Engineer: A lone glutamate sits on a glycine-rich loop, in a site otherwise dotted with lysines and aromatic rings. The site belongs to an ACB domain-containing protein from Paramecium, and the binder is a nanobody.

The target sequence is: MSTVQERFDLVQKFIKSGNTGGKELDNSQKLQLYALFKQISEGPCKGSAPSKLKVVERAKYDAWKKLGSISKEKAQEQYIKVIEGVWPKWNEKAKL

The starting nanobody is: QVQLQESGGGLVQSGGSLRLSCAASRNAGNPVKTGWYRQAPGNQRELVASINSLGIINYVDSVKGRFTISRDIAENTVYLQMNSLNPEDTAVYYCKGYFLIDGMLLSYWGKGTQVTVSS

Co-folded model of the target and the binder:
């Protein structure tokens, strides 16, 4: 019965281990993880939206802004869920 | 952005050896996983060898015992020592690095280096 923080730390350890096989994240998954990671590390998105002409920067801002005021704990849960969708057995690989 | 640069390719006689290097750009972090791939004309790019941050190494069967992957963490460079080369090893060799950046697992390809093994 691990806390959300403990599970988040394990999922980070899993990714850092490189024991991820050959699976690739798609652009939607990359944006989701980026936004969630920013929420976890810096809290809700602040500041003005970048120009729409800066497509990648604006997409990152919009994804982060869309999370609103969700808590760090909720953002960690969602981050873990995205990882689980790509690597369902990540937890087994993180422990061994 | 991260850039990967292969070097060490060339022309070698059958039975010879080559050492490939894959250097990451300055200020790039160490990858969580690096793989060497090769693509012969008319074929798909295929994995040859990989090494992850835990030091776990994998080889495809056709190169086991002949190729050795290794890394220099301080120089952020991954090597492929290729011994007992034969004409079937002729291909463009690419490195692919996986990096954890801003919570995202991202991958990058090098530009490739040609290896040609003459009979």
């Amino acid at each position: 019965m691990s806390t959300v923080q403990e599970r988040f730390d394990l999922v980070q350890k899993f990714i850092k281990s490189g024991n991820t096989g050959g699976k690739e994240l798609d652009n939607s998954q990359k944006l989701q993880l980026y936004a969630l990671f920013k929420q976890i590390s810096e809290g809700p998105c602040k500041g003005s939206a970048p120009s729409k002409l800066k497509v990648v920067e604006r997409a990152k801002y919009d994804a982060w802004k869309k999370l609103g005021s969700i808590s760090k704990e909720k953002a960690q849960e969602q981050y873990i869920k995205v990882i689980e969708g790509v690597w369902p057995k990540w937890n087994e690989k993180a422990k061994l | 952005q991260v850039q990967l640069q292969e070097s060490g390719g060339g022309l070698v006689q059958s039975g010879g050896s080559l050492r490939l290097s894959c250097a990451a750009s300055r200020n790039a972090g160490n990858p969580v996983k690096t793989g060497w791939y090769r693509q012969a004309p008319g074929n798909q790019r295929e994995l040859v060898a990989s090494i992850n941050s835990l030091g776990i190494i994998n080889y495809v069967d056709s190169v086991k015992g002949r190729f050795t992957i290794s890394r220099d963490i301080a120089e952020n460079t991954v090597y492929l020592q290729m011994n007992s080369l034969n004409p079937e090893d002729t291909a463009v060799y690419y490195c692919k690095g996986y990096f954890l950046i801003d919570g995202m697992l991202l991958s990058y390809w090098g530009k490739g280096t040609q290896v040609t093994v003459s009979s």

How do they meet?

Analyst: All structures and outcomes here are computed predictions, unchecked by experiment. Numbering runs sequentially along each chain, with no antibody scheme. The glutamate is target Glu24. The binder's CDR1 and CDR2 lie along target Lys16 to Gly21, while CDR3 reaches both Glu24 and the helices carrying Ile15, Tyr34 and Tyr79.

Engineer: Is a mutant with V32I, K96L, D102Y and S107I a tighter or a looser binder than the start?

Analyst: Far looser, by prediction, and it cannot be placed reliably. Originally, binder Val32 touches target Lys16 and Gly18, and binder Asp102 touches target Tyr34. Binder Lys96 and Ser107 hold target Glu24 by a salt bridge and a hydrogen bond, which leucine and isoleucine side chains cannot make. That may matter, but four mutations share the blame.

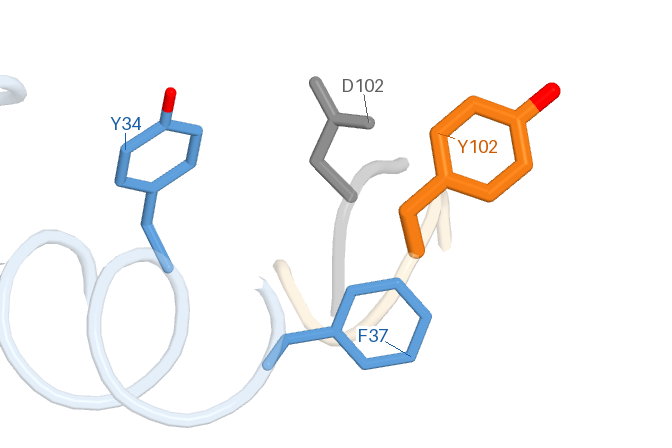
D102Y, laid onto the earlier design's pose, near target Tyr34 and Phe37, with the old side chain gray, the new one orange and target residues blue. Dashes in these pictures mark polar contacts in a single prediction; the text follows the consensus of the predictions, so the two can differ.

Engineer: Is L100I alone a gain or a loss?

Analyst: A large predicted loss, with no dependable pose. Binder Leu100, in CDR3, rests against target Ile15 and Lys16. Isoleucine is equally greasy but branches nearer the backbone, so shape is the likely trouble.

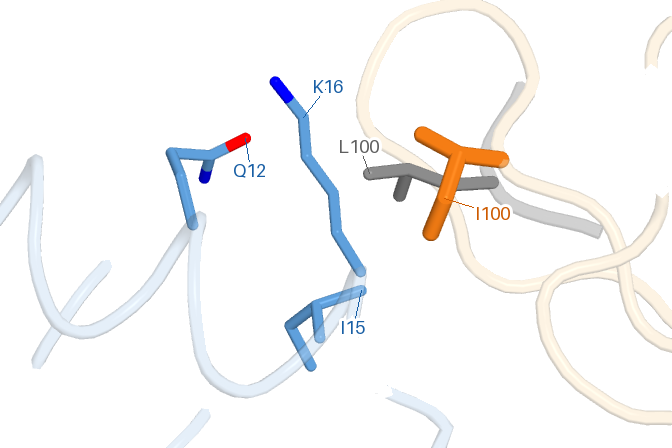
L100I beside target Gln12, Ile15 and Lys16.

Engineer: Does G103A make binding stronger or weaker?

Analyst: Much weaker in the model, again without a trustworthy pose. The backbone of binder Gly103, in CDR3, hydrogen bonds to target Tyr79. Even a methyl group may crowd that spot or disfavor the bend that glycine allows.

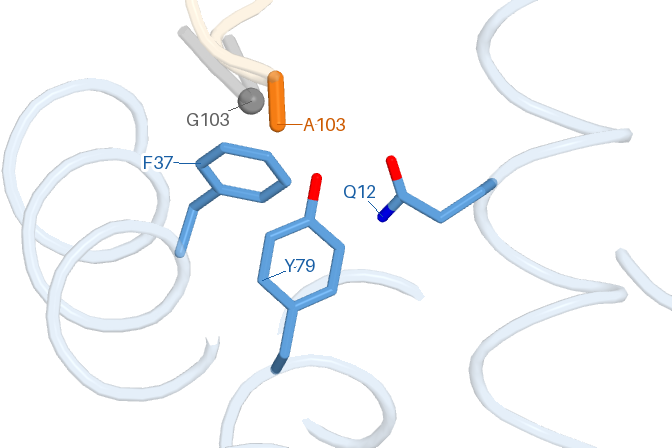
G103A with target Gln12, Phe37 and Tyr79.

Engineer: Tighter or looser with K33E, in CDR1?

Analyst: Predicted tighter, so it becomes the running best. Binder Lys33 donates a hydrogen bond to the backbone of target Gly21, whereas glutamate only grazes Gly18, Thr20 and Gly22. Binder Tyr98 now touches target Gly22 and bonds to its backbone, though binder Leu105 leaves target Thr20. Removing a positive charge near a lysine-rich site may also help.

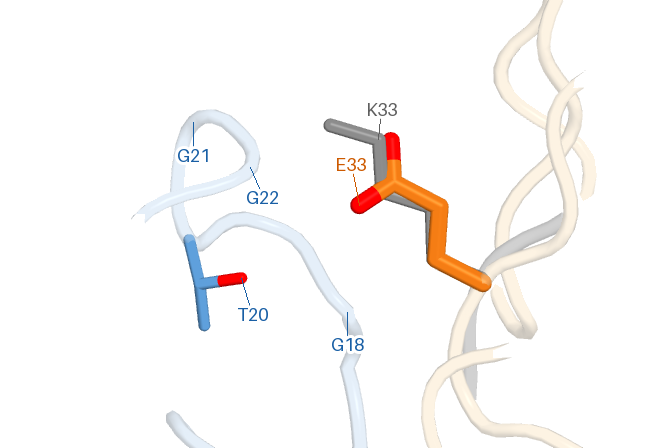
K33E by target Gly18, Thr20, Gly21 and Gly22.

Engineer: On that background, is L100F a gain or a loss?

Analyst: A predicted gain, and it is carried forward. Binder Phe100 keeps leucine's contacts with target Ile15 and Lys16 and also reaches Phe37, while binder Leu105 regains target Thr20. The ring plausibly covers more of this nonpolar surface without isoleucine's early branch.

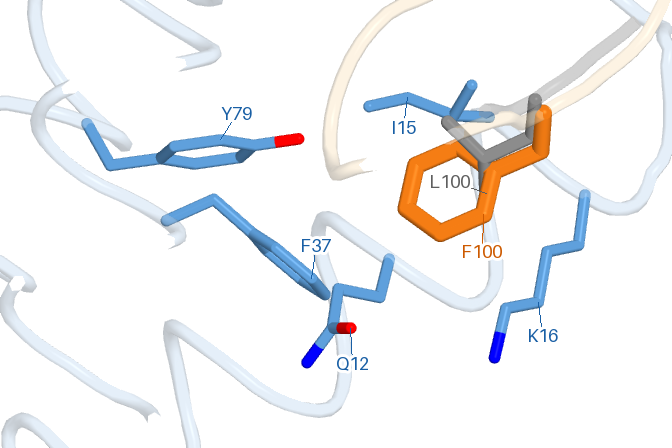
L100F among target Gln12, Ile15, Lys16, Phe37 and Tyr79.

Engineer: Stronger or weaker with Y98S, F100Y, G103L and L105I together?

Analyst: Predicted much weaker, with no credible placement. These disturb binder Tyr98's hydrogen bond to target Glu24, Phe100's nonpolar contacts, and Leu105's seat against target Ile15, Thr20 and Trp87. Replacing binder Gly103 could be enough, given the alanine result, but nothing separates the four.

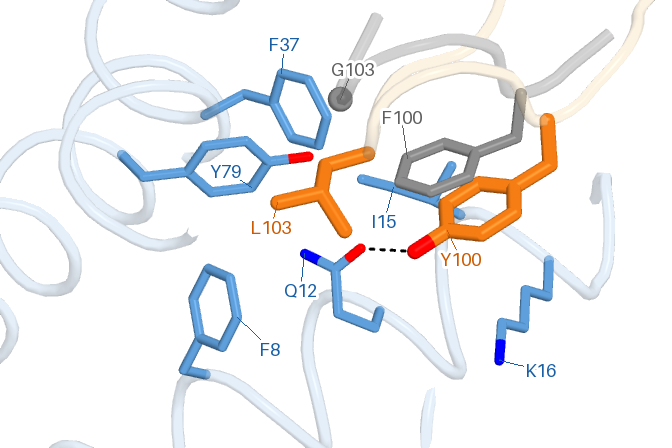
F100Y and G103L near target Phe8, Gln12, Ile15, Lys16, Phe37 and Tyr79.

Engineer: Do G29P, E33Y, T34S and Y98D give a tighter or a looser binder?

Analyst: Tighter, as modelled, and all four enter the running best. Binder positions 29 and 34 make no lasting target contact before or after. Binder Tyr33 lies against target Gly22, where glutamate only grazed, and a flat ring suits such exposed backbone. Binder Asp98 gives up tyrosine's bond to target Glu24 and just brushes the loop.

Meanwhile, binder Lys96 gains a hydrogen bond to the target Gly22 backbone and nestles against Glu24, and binder Leu105 trades target Thr20 for Leu25. Binder Phe100 loses target Phe37, and binder Ser107 loses its hydrogen bond to Glu24. No single mutation can take the credit.

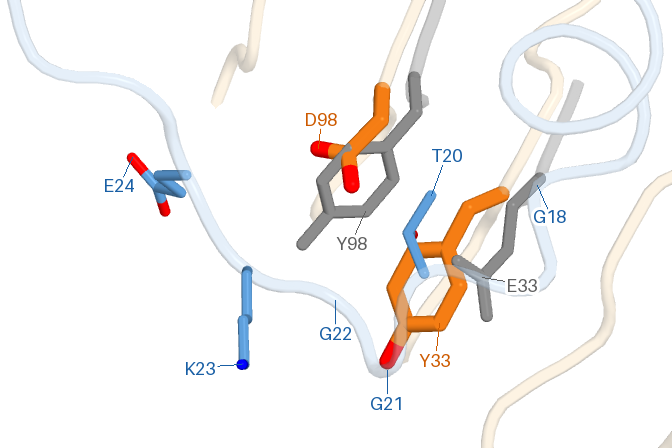
E33Y and Y98D along target Gly18 and Thr20 through Glu24.

Engineer: Are N52T, D98T, D102F and M104W a gain or a loss?

Analyst: A heavy predicted loss, with the pose unresolved. In the running best, binder Asn52 touches target Gly18, Asp98 skims the loop, Asp102 meets target Tyr34, and Met104 meets Lys30 and Tyr34. Two large rings beside Tyr34 may be too much, though that is a guess.

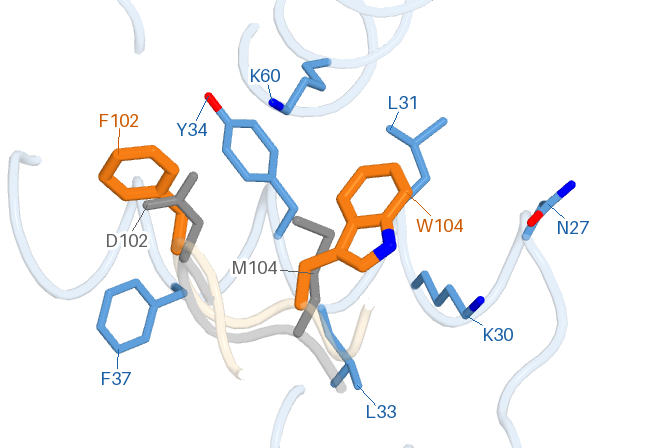
M104W and D102F near target Asn27, Lys30, Leu31, Leu33, Tyr34, Phe37 and Lys60.

Engineer: Stronger or weaker with S53G, in CDR2?

Analyst: Predicted about equal, so serine stays. Glycine loses serine's hydrogen bond to the target Lys16 backbone and its packing against Ser17. It keeps the backbone-to-backbone bond with Ser17, and binder Leu54 adds another, which may compensate.

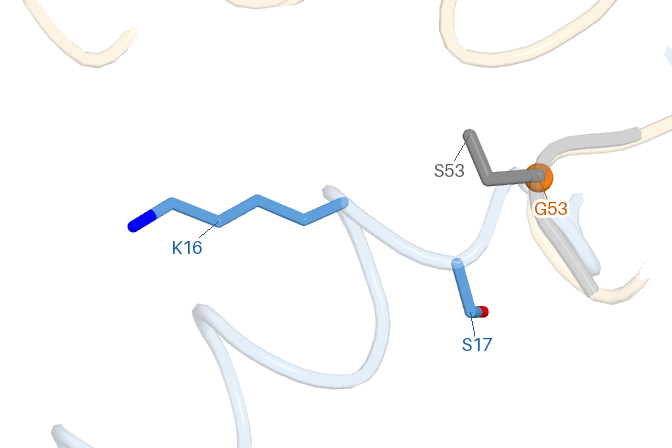
S53G next to target Lys16 and Ser17.

Engineer: Tighter or looser when S53G comes with Y33Q, K96R and S107D?

Analyst: Looser, by prediction. Binder Gly53 again keeps just its backbone bond, and Gln33 swaps the ring contact on target Gly22 for a bond to the Gly21 backbone. Binder Arg96 retains the Glu24 salt bridge and adds a bond to the target Lys23 backbone. Binder Asp107 pairs with target Lys30 but sits near the like charge of Glu24, which loses its hydrogen bond from binder Trp109. Repulsion is a plausible cause, though not an isolated one.

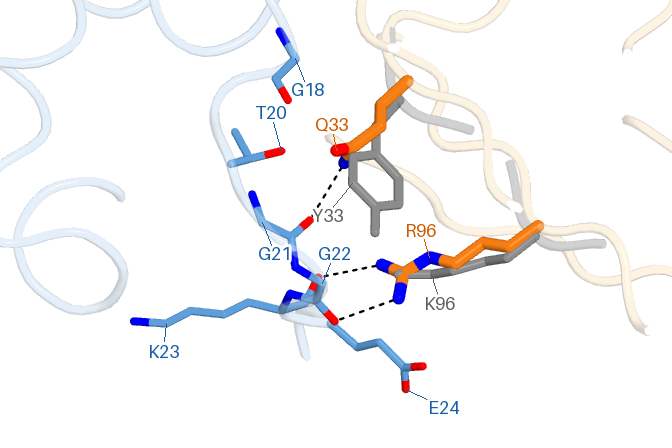
K96R and Y33Q by target Gly18 and Thr20 through Glu24.

Engineer: Is G103R a gain or a loss?

Analyst: A large computed loss. Binder Arg103 keeps the backbone bond to target Tyr79 and adds contacts with Gln12 and Phe37. However, binder Asp102 comes off target Tyr34, and binder Leu105 off target Leu25. As with alanine, a side chain here seems to unsettle CDR3.

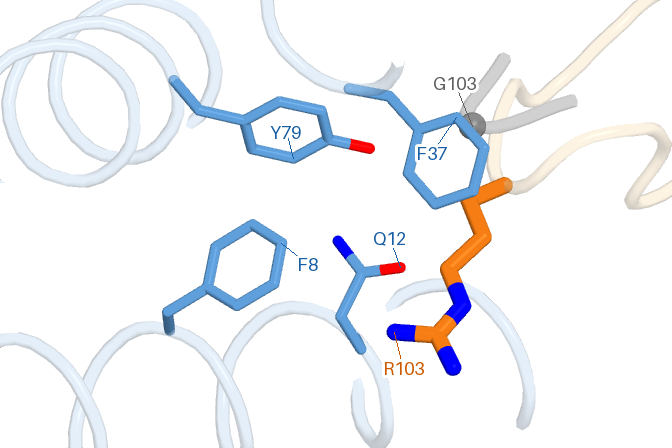
G103R among target Phe8, Gln12, Phe37 and Tyr79.

Engineer: Stronger or weaker with L54F?

Analyst: About equal in the prediction, so leucine stays. Binder Phe54 still touches target Ser17 and also reaches Lys13, while binder Asn52 and Ser53 rearrange their contacts with Ser17. Extra nonpolar surface seems to buy little in this part of CDR2.

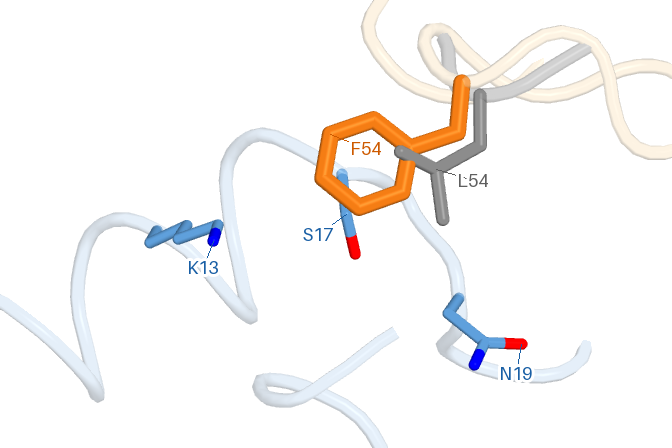
L54F near target Lys13, Ser17 and Asn19.

Engineer: Tighter or looser with M104W by itself?

Analyst: Predicted far looser. Tryptophan keeps methionine's contacts with target Lys30 and Tyr34 and adds Leu31 and Lys60. But binder Gly103 loses its bond to target Tyr79, and binder Asp102 leaves Tyr34. The rigid ring probably displaces its neighbors, and it could account for the earlier loss in the mutant containing it.

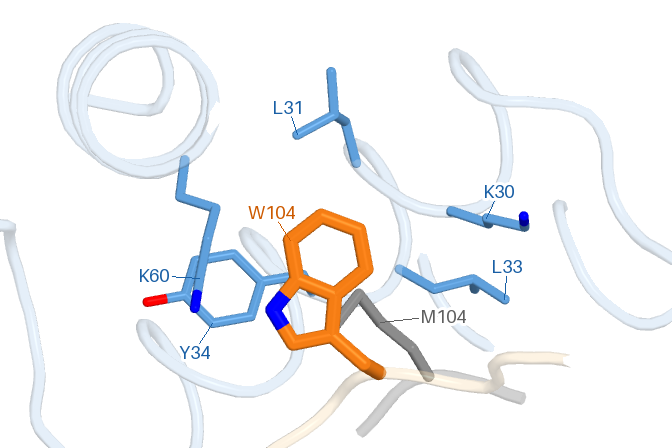
M104W among target Lys30, Leu31, Leu33, Tyr34 and Lys60.

Engineer: Are F100L, D102F, L105Y and S107G a gain or a loss?

Analyst: A predicted loss. Binder Leu100 and Phe102 touch the same target residues as their predecessors. Binder Tyr105 keeps target Leu25 and Trp87 but exchanges Ile15 for Thr20, with a hydrogen bond. Binder Gly107 drops serine's contact with target Glu24, and Lys96 sits less snugly there. Undoing the favorable L100F may contribute, but the causes are mixed.

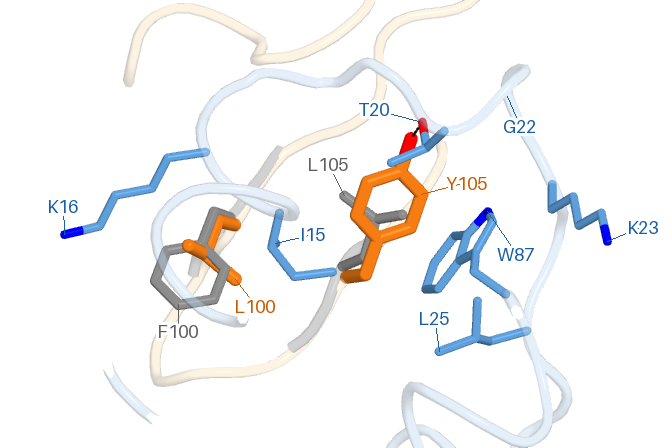
L105Y and F100L near target Ile15, Lys16, Thr20, Gly22, Lys23, Leu25 and Trp87.

Engineer: Stronger or weaker with L54S?

Analyst: About equal again, as computed, so the running best stands. Binder Ser54 replaces leucine's packing against target Ser17 with hydrogen bonds to its backbone, and binder Asn52 and Ser53 adjust their own bonds. Position 54 appears to accept both small polar and large nonpolar side chains.

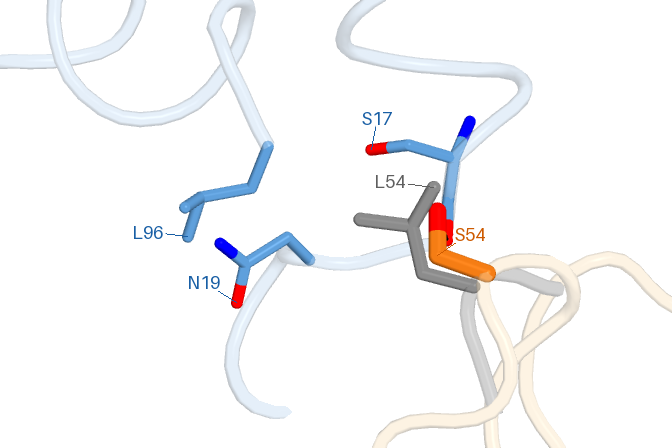
L54S with target Ser17, Asn19 and Leu96.

Engineer: Tighter or looser with S107K?

Analyst: Much looser, by prediction. Binder Lys107 touches target Glu24, as serine does, and adds hydrogen bonds to Thr20 and the backbones of Gly21 and Lys23. Yet binder Tyr33 leaves target Gly22, Asn52 shifts off Gly18, and Ser53 loses its backbone pairing with Ser17. The long side chain may pull the target loop out of register with CDR1 and CDR2.

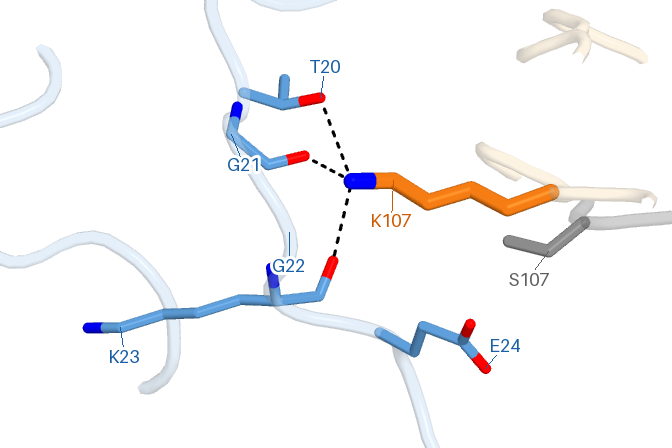
S107K along target Thr20 through Glu24.

Engineer: Are Y33E, D98Y, F100R and L105F a gain or a loss?

Analyst: A large predicted loss, without a reliable pose. The first two restore binder residues that an earlier running best carried beside the target loop. Binder Arg100 brings a positive charge to the position facing target Ile15 and Lys16, and Phe105 enlarges the one against Ile15, Leu25 and Trp87. Either could hurt, but neither is isolated.

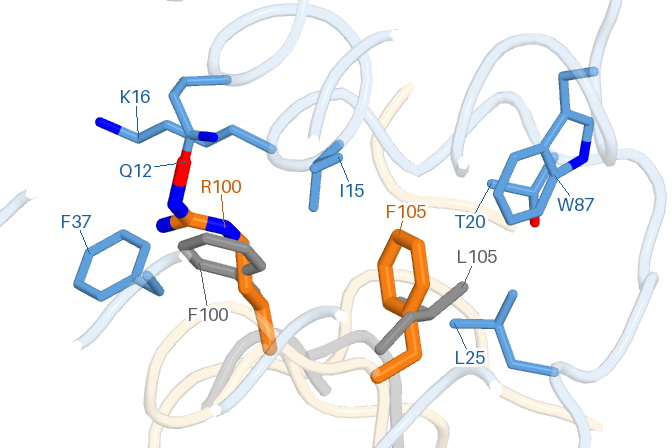
L105F and F100R near target Gln12, Ile15, Lys16, Thr20, Leu25, Phe37 and Trp87.

Engineer: Which design comes out best overall?

Analyst: The one differing from the start by G29P, K33Y, T34S, Y98D and L100F. It is predicted to bind far more strongly than the start, with a confidently modelled interface.

Its sequence is: QVQLQESGGGLVQSGGSLRLSCAASRNAPNPVYSGWYRQAPGNQRELVASINSLGIINYVDSVKGRFTISRDIAENTVYLQMNSLNPEDTAVYYCKGDFFIDGMLLSYWGKGTQVTVSS

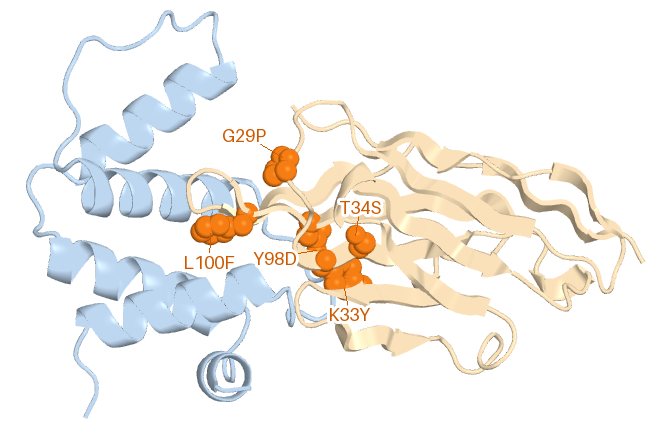
The final complex, with the target pale blue, the binder pale orange and side chains that differ from the start as orange spheres.

Engineer: So what does this target want from a binder?

Analyst: The predictions favor a closely fitted CDR3. That means phenylalanine at binder position 100 against target Ile15 and Lys16, glycine at 103 with its backbone bonded to Tyr79, and flexible methionine at 104 against Lys30 and Tyr34. The best design also keeps leucine at 105 against target Ile15, Leu25 and Trp87. It holds the target loop with binder Lys96 paired to Glu24, a small Ser107 and framework Trp109 alongside, and Tyr33 over Gly22, though these choices are less well isolated. Binder positions 53 and 54 look tolerant.

The predictions argue against isoleucine at 100, a side chain at 103, tryptophan at 104, and lysine at 33 or 107. Added contacts count for little here when they dislodge those of neighboring residues.